Designing a minibinder against acyl carrier protein

Target, acyl carrier protein: MPETIEERVLKVIAKTQRIPVETVTPQSSFEELGIDSMDSINILFDLESEFEVEIDDEQARHIRYVHEMIAGVTKLLEAKEKASQES

Starting binder, 94 residues: SRIREVFERLFERLGLGSLSEIIEELREEVDIEDEDLIEFLESVPDDISIEEALEQLDEFAKEQLRDRGEVSEEALDLYIGLRREYQEEKRRQQ

The predicted pose of the binder on its target:
């Protein structure tokens, strides 16, 4: 079974923050994980590289929970897939 | 943001090899209010590489976070702009 989008996002966060992946859950807050504003910026760029998408950093600045990052990436990938089908 | 827009335009025109010139033109076009950031930008070597600039700016922002409890929007916008240009250049080299 291939990894889900969720599993891949959790791994990127864990790798960037250098924390065990099992401590990162969709319900985790950035505050709980010790993710500051510079950390969130660096995670955003690592997610862009992992998924080959462009994330709107203005909207990403208001994210406080891991599930919000997962939802954002999922939405961007769905939009990318639909654009590909309509061409 | 104004910094991001100006920075991206300058990078398109001048390229990665002209980072010190881009910084000088950015400061002329944008009135940066963060005095610590101004001092940092004045200290940048003329021949700084983009990798070194990213590292130094990240360190500046982390220090600002320790001292003030937050990073100024101007510093964040500059970091984001520089990091995006670096990643685009890396993609071209592949």
């Amino acid at each position: 079974m291939p990894e889900t989008i969720e599993e891949r996002v959790l791994k990127v966060i864990a790798k960037t923050q250098r924390i065990p992946v099992e401590t990162v859950t969709p319900q985790s807050s950035f505050e709980e994980l010790g993710i500051d504003s510079m950390d969130s910026i660096n995670i955003l760029f690592d997610l862009e590289s992992e998924f080959e998408v462009e994330i709107d950093d203005e909207q990403a600045r208001h994210i406080r929970y891991v599930h919000e990052m997962i939802a954002g990436v999922t939405k961007l990938l769905e939009a990318k897939e639909k654009a590909s089908q309509e061409s | 943001s104004r910094i991001r827009e100006v920075f991206e335009r300058l990078f398109e025109r001048l390229g990665l090899g002209s980072l010190s010139e881009i910084i000088e033109e950015l400061r002329e076009e944008v009135d940066i209010e963060d005095e610590d950031l101004i001092e940092f930008l004045e200290s940048v070597p003329d021949d700084i590489s983009i990798e070194e600039a990213l590292e130094q700016l990240d360190e500046f922002a982390k220090e600002q976070l320790r001292d003030r409890g937050e990073v100024s929007e101007e510093a964040l916008d500059l970091y984001i702009g520089l990091r995006r240009e670096y990643q685009e250049e890396k993609r071209r080299q592949q």

The site is a mostly helical surface where target Met38, Ile41 and Phe45 lie among acidic residues, with target Arg61 to one side. The binder meets it mainly through helices 4 and 5. Every structure and outcome here is a model's prediction, not a measurement. Changes are always in the binder, and target residues are marked as such. The starting binder is the first lead.

Arg84Gly + Gln87Leu is predicted to be strongly detrimental. Arg84 packs on target Phe45, forms salt bridges with target Glu48 and Asp57, and hydrogen bonds to the target Ile55 backbone. Glycine keeps almost none of this and tends to destabilize helices. Leu87 stays on target Phe45 but cannot hydrogen bond to target Ser49 as glutamine does.

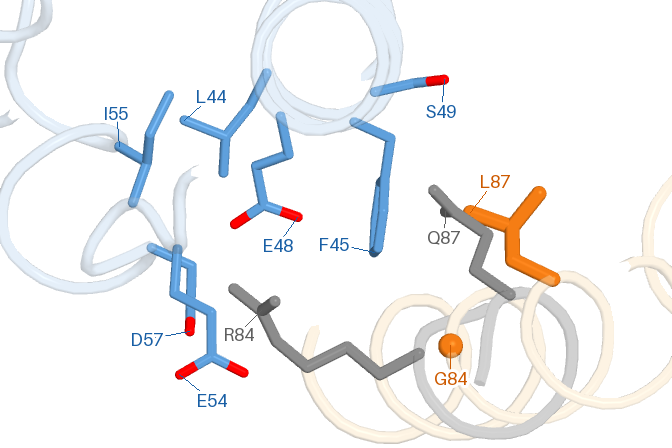
Arg84Gly + Gln87Leu near target Phe45, Glu48, Ser49 and Asp57, with old side chains gray, new ones orange and target residues blue. These views use one predicted model apiece and draw its polar contacts as dashes; only those that persist from model to model count as bonds in the text.

Lys62Tyr + Tyr79Phe performs worse than the current lead in the model. Both positions still pack on target Met38, but Tyr62 trades salt bridges with target Asp36 and Asp39 for a hydrogen bond to the latter. Phe79 lacks the hydroxyl that bonds to target Asn42. Either polar loss could be responsible.

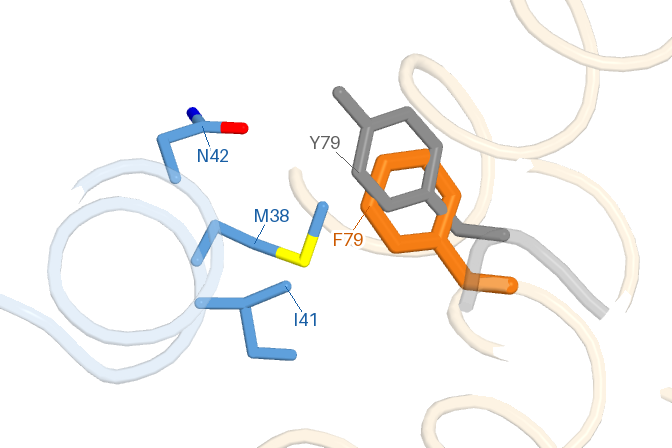
Tyr79Phe beside target Met38, Ile41 and Asn42.

For Ala61Val + Ile80Leu, predicted affinity goes down. Val61 still rests on target Met38, while Leu80 keeps target Ile41, Phe45 and Asp57 and adds target Arg61. The contacts do not explain the drop.

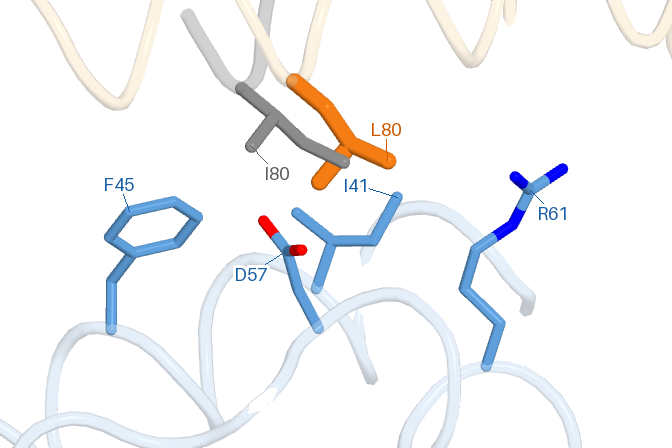
Ile80Leu among target Ile41, Phe45, Asp57 and Arg61.

Lys62Asp + Gln87Ile is expected to weaken binding. Asp62 puts a negative charge where lysine pairs with target Asp36 and Asp39, and it loses steady contact altogether. Ile87 retains target Phe45 but drops the bond to target Ser49. The charge reversal is a plausible cause, though it is not isolated.

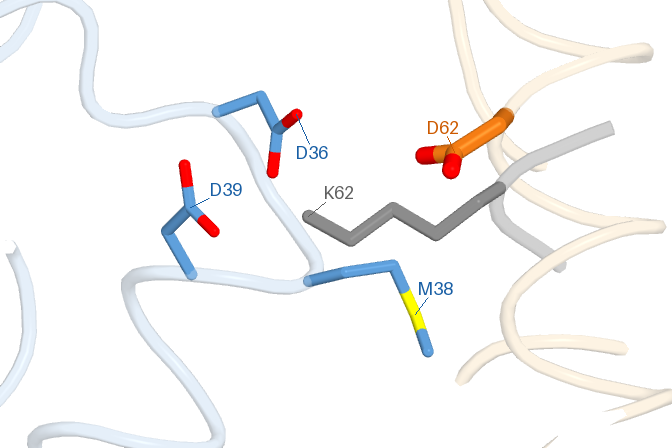
Lys62Asp near target Asp36, Met38 and Asp39.

Glu73Tyr + Arg84Lys comes out as inconsequential in the prediction. Glu73 only grazes target Arg61, and tyrosine finds no lasting partner. Lys84 loses target Glu48 and Ile55 but keeps the packing on target Phe45 and the salt bridge to target Asp57. A long, positive side chain may be enough here.

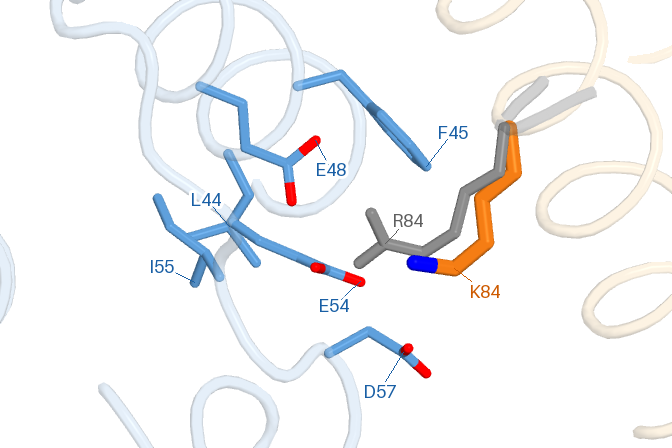
Arg84Lys near target Phe45, Glu48, Ile55 and Asp57.

Val71Thr + Arg84Met is modelled as worse than the current lead. In the binder's loop, Thr71 leaves target Met38 and just brushes target Ser37. Met84 packs on target Phe45 but makes no polar bonds. The contrast with lysine suggests that charge matters at 84, although threonine may share the cost.

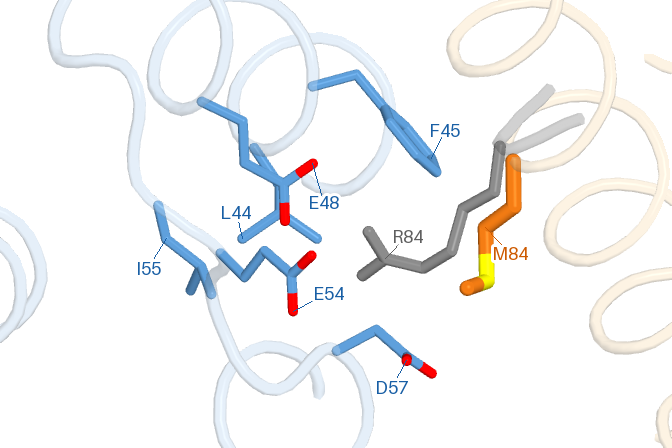
Arg84Met near target Phe45, Glu48, Ile55 and Asp57.

With Arg83Phe + Gln87Trp, predicted affinity falls sharply. The model cannot place this design with confidence, so its contacts are unknown. In the lead, both positions pack on target Phe45, with Arg83 also bonding to target Asn42 and Asp46, and Gln87 to target Ser49. Bulky rings probably suit these polar neighbors poorly.

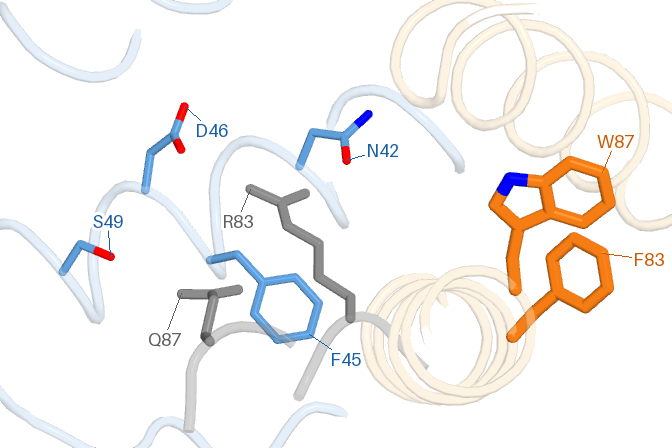
Arg83Phe + Gln87Trp laid onto the earlier design's pose, with target Asn42, Phe45, Asp46 and Ser49.

Leu65Tyr + Leu76Phe is expected to reduce binding. Phe76 extends its packing from target Ile41 to target Ser37, Met38 and Arg61, while Tyr65 loses leucine's contact with target Asp36. The loss at 65 may outweigh the broader packing, but this pair cannot separate them.

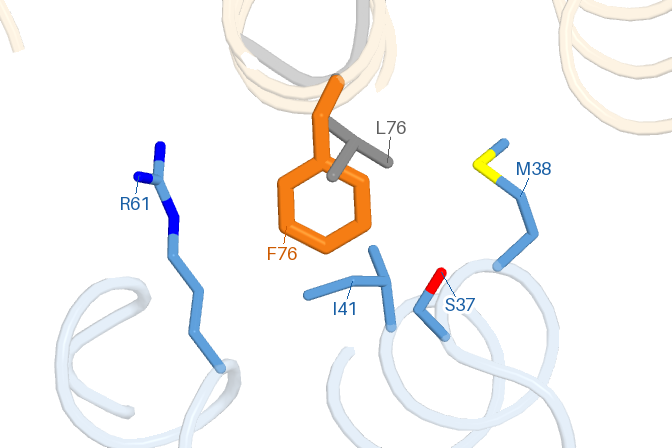
Leu76Phe among target Ser37, Met38, Ile41 and Arg61.

Arg4Pro + Asp77Phe + Arg84Tyr is predicted to be detrimental. Each change removes charge pairing: Arg4 with target Asp57, Asp77 with target Arg61, and Arg84 with target Glu48 and Asp57. The new rings hardly reach the target, and proline may disturb helix 1.

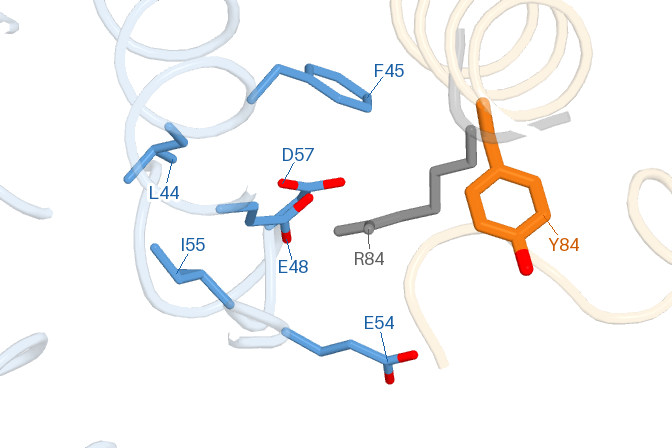
Arg84Tyr near target Phe45, Glu48 and Asp57.

Arg83Tyr + Arg84Tyr falls short of the current lead in the model. Both rings pack on target Phe45, and Tyr84 hydrogen bonds to target Glu48. That apparently cannot replace the salt bridges to target Asp46, Glu48 and Asp57, or the bonds to target Asn42 and Ile55.

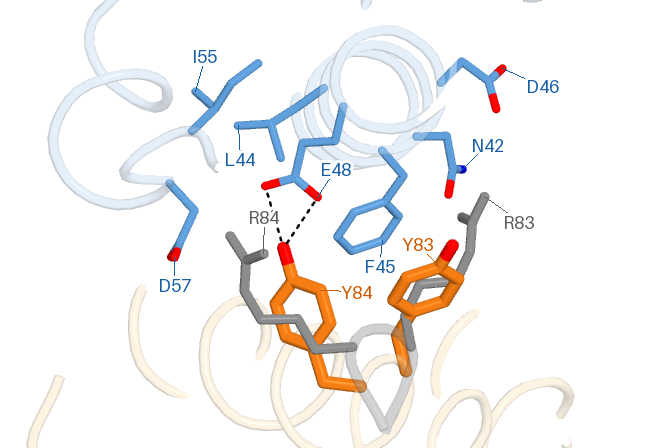
Arg83Tyr + Arg84Tyr near target Asn42, Phe45, Asp46, Glu48 and Asp57.

For Glu21Arg + Leu65Glu, predicted affinity goes up. Leu65 simply packs on target Asp36, whereas Glu65 hydrogen bonds to both the backbone and side chain of target Ser37. These bonds seem worth the like charge near target Asp36. Position 21, in helix 2, makes no steady contact either way, though arginine makes the binder less negative toward an acidic target. Both changes enter the lead.

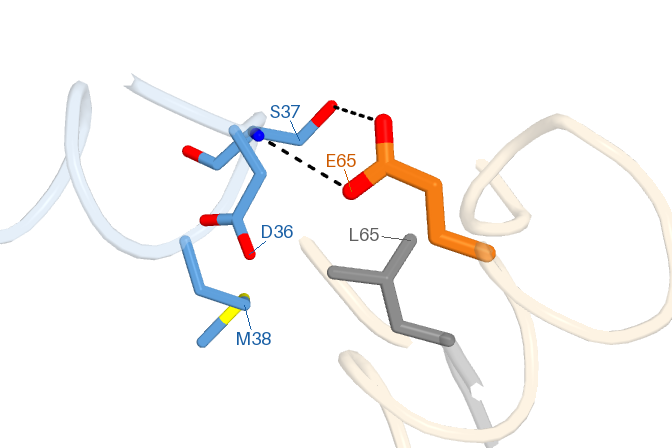
Leu65Glu beside target Asp36, Ser37 and Met38.

Ile80Phe + Glu85Ile is expected to leave binding about as it is. In this lead, Ile80 packs on target Ile41 and Asp57, and phenylalanine adds target Phe45, Ala60 and Arg61. Position 85 stays off the interface. The wider contact brings no clear gain, and neither change is kept.

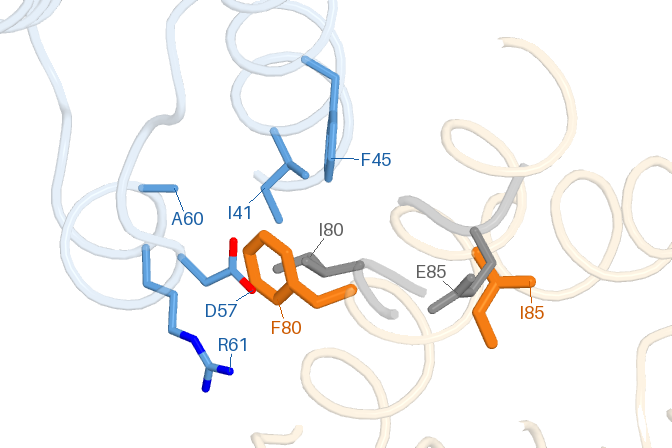
Ile80Phe + Glu85Ile with target Ile41, Phe45, Asp57, Ala60 and Arg61.

Glu65Met + Val71Leu is computed to be strongly detrimental. Met65 packs on target Asp36 and gives up the bonds to target Ser37. Leu71 gains packing on target Met38, while Arg84 loses its bond to the target Ile55 backbone. The result supports a role for glutamate at 65, without isolating it.

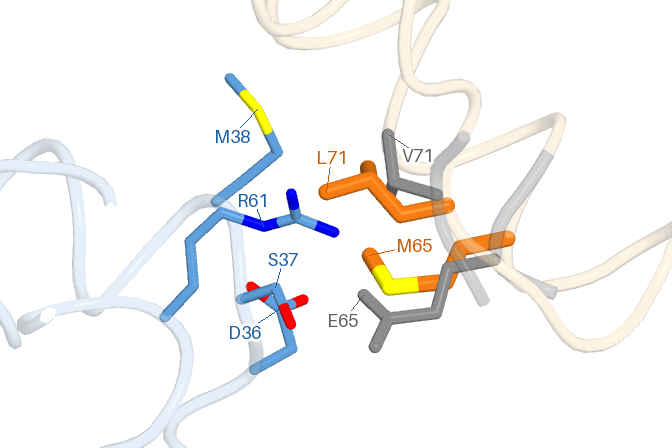
Glu65Met + Val71Leu near target Asp36, Ser37, Met38 and Arg61.

Glu73Asp + Leu76Phe + Ile80Phe outperforms the current lead in the model. Asp73 preserves the salt bridge that Glu73 makes to target Arg61 in this lead. Leu76 only skims the target, but Phe76 packs on target Ile41, Ala60 and Arg61, and Phe80 adds target Phe45 and Ala60. Neither ring brought a gain with its earlier partner, so they may cover this patch best together, or need the shorter Asp73. All three changes are carried forward.

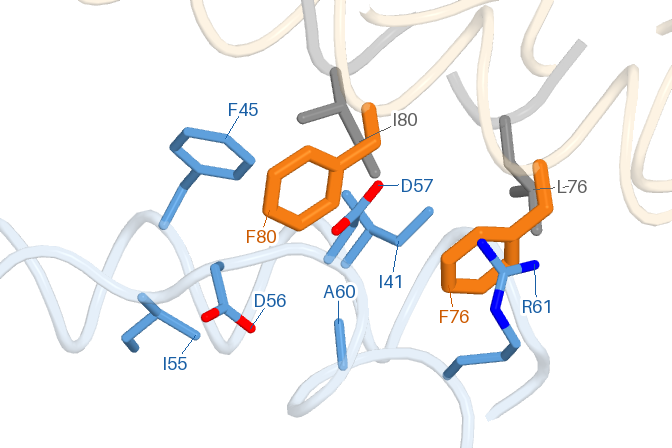
Leu76Phe + Ile80Phe among target Ile41, Phe45, Asp57, Ala60 and Arg61.

With Lys62Ile + Phe80Tyr, predicted affinity drops steeply. Ile62 loses the salt bridges to target Asp36 and Asp39 and the packing on target Met38, and nearby Glu65 loses its bond to the target Ser37 side chain. Tyr80 gains a bond to the target Ile55 backbone but leaves target Ala60. New salt bridges from Arg4 to target Glu54 and Asp56 evidently do not compensate.

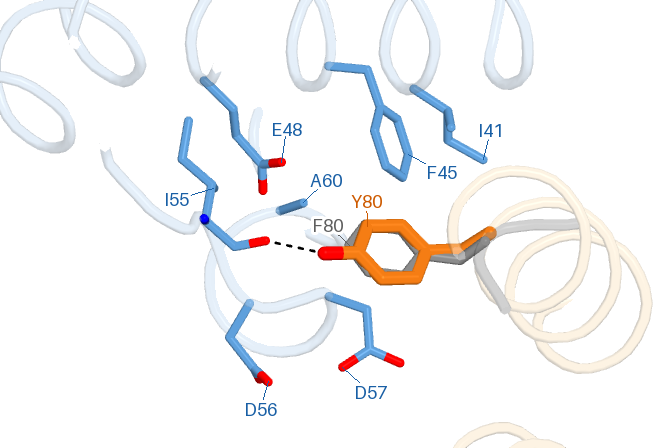
Phe80Tyr near target Ile41, Phe45, Ile55, Asp57 and Ala60.

Asp77Ser + Arg84His is expected to weaken binding greatly. Ser77 hydrogen bonds to target Asp57 but gives up the salt bridge to target Arg61. His84, shorter than arginine and mostly neutral, keeps only target Phe45, losing target Glu48, Glu54 and Ile55. Gln87 also loses target Ser49. Again, a design without a positive charge at 84 fares poorly.

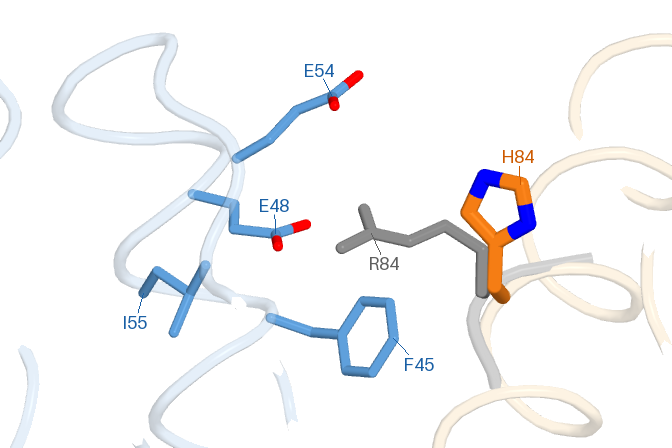
Arg84His near target Phe45, Glu48, Glu54 and Ile55.

Asp77Ala + Tyr86Lys is predicted to be beneficial. Asp77 pairs with target Arg61 but sits close to the like charge of target Asp57. Alanine removes both interactions, perhaps a good trade because Asp73 already pairs with that arginine. Binder Ser1 now bonds to target Asp57 and packs on target Glu58, while some packing is lost elsewhere. Position 86 makes no steady contact, though its new charge could contribute. Both changes are kept.

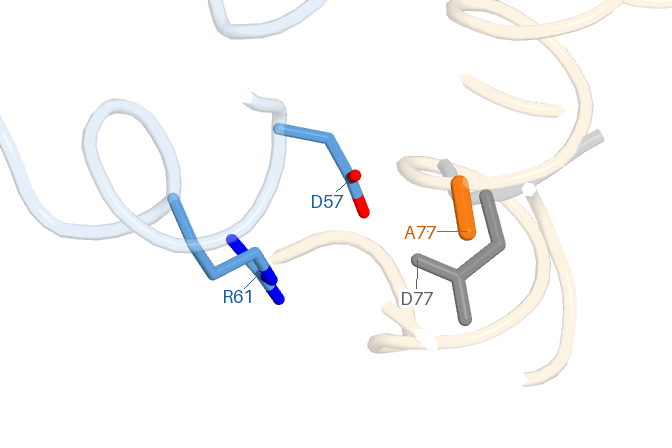
Asp77Ala near target Asp57 and Arg61.

Asp46Glu + Ala75Val performs on par with the current lead in the model. Binder position 46 lies in a loop and has no lasting target contact. Val75 adds just a faint touch on target Met38, while Lys62 and Phe76 lose packing on target Asp36 and Ser37, respectively. The lead is unchanged.

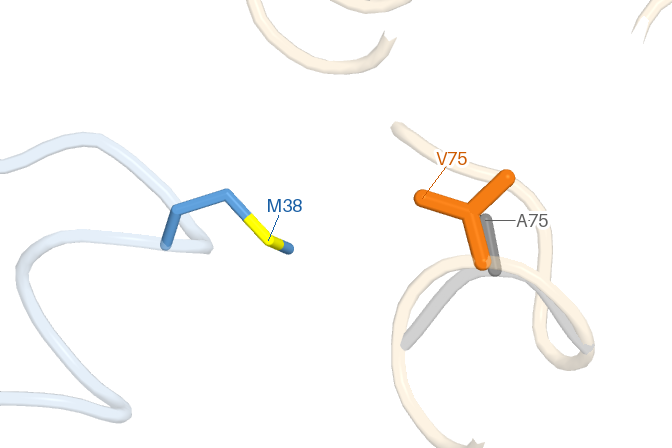
Ala75Val beside target Met38.

For Pro45Gly + Ala75Val, predicted affinity rises. Val75 again only grazes target Met38, and binder loop position 45 stays off the interface. The same packing is lost as in the previous design, as is the salt bridge from Lys62 to target Asp39, so contacts do not explain the gain. The comparison points toward Gly45, perhaps through a more flexible loop. Both changes join the lead.

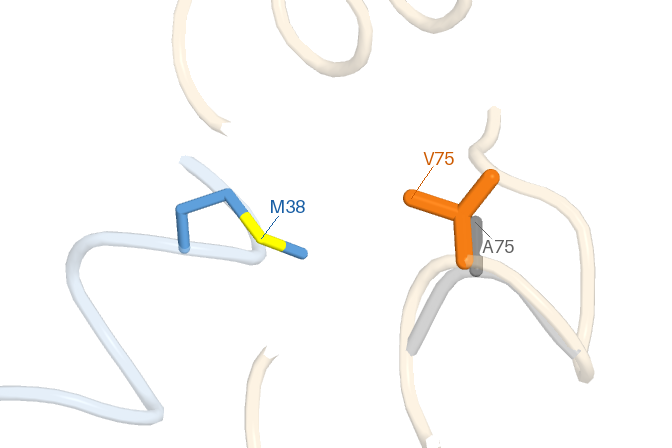
Ala75Val next to target Met38.

This design is the best overall, with a confidently modelled interface and much better predicted binding than the start. It carries Glu21Arg + Pro45Gly + Leu65Glu + Glu73Asp + Ala75Val + Leu76Phe + Asp77Ala + Ile80Phe + Tyr86Lys.

Final binder: SRIREVFERLFERLGLGSLSRIIEELREEVDIEDEDLIEFLESVGDDISIEEALEQLDEFAKEQERDRGEVSDEVFALYFGLRREKQEEKRRQQ

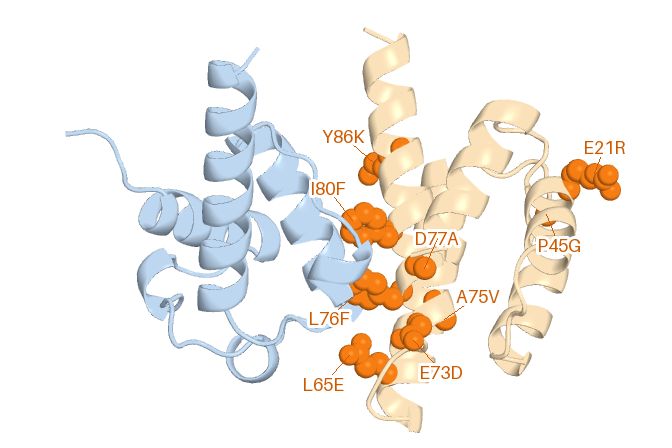
The whole final complex, with the target pale blue, the binder pale orange and side chains that differ from the start as orange spheres.

The predictions favor a hydrophobic center surrounded by well-matched polar groups. At the center, binder Phe76 and Phe80 together cover target Ile41, Phe45, Ala60 and Arg61. Small Ala61 rests on target Met38, and Tyr79 combines packing there with a hydrogen bond to target Asn42.

Around it, they favor long, positive side chains facing the target's acids: Arg4 at target Asp56 and Asp57, Lys62 at target Asp36, Arg83 at target Asp46, and Arg84 at target Glu48, where lysine appears tolerated. Gln87 offers both packing and hydrogen bonding. Acidic residues suit positions with a specific partner, as Glu65 has in target Ser37 and Asp73 in target Arg61, while small, neutral Ala77 suits the spot beside target Asp57.

The models disfavor designs that remove the positive charge at 62, 83 or 84, or put hydrophobic residues in place of Glu65 or Gln87. Since every change was tried alongside others, these preferences are inferred from combinations, and actual binding remains unknown.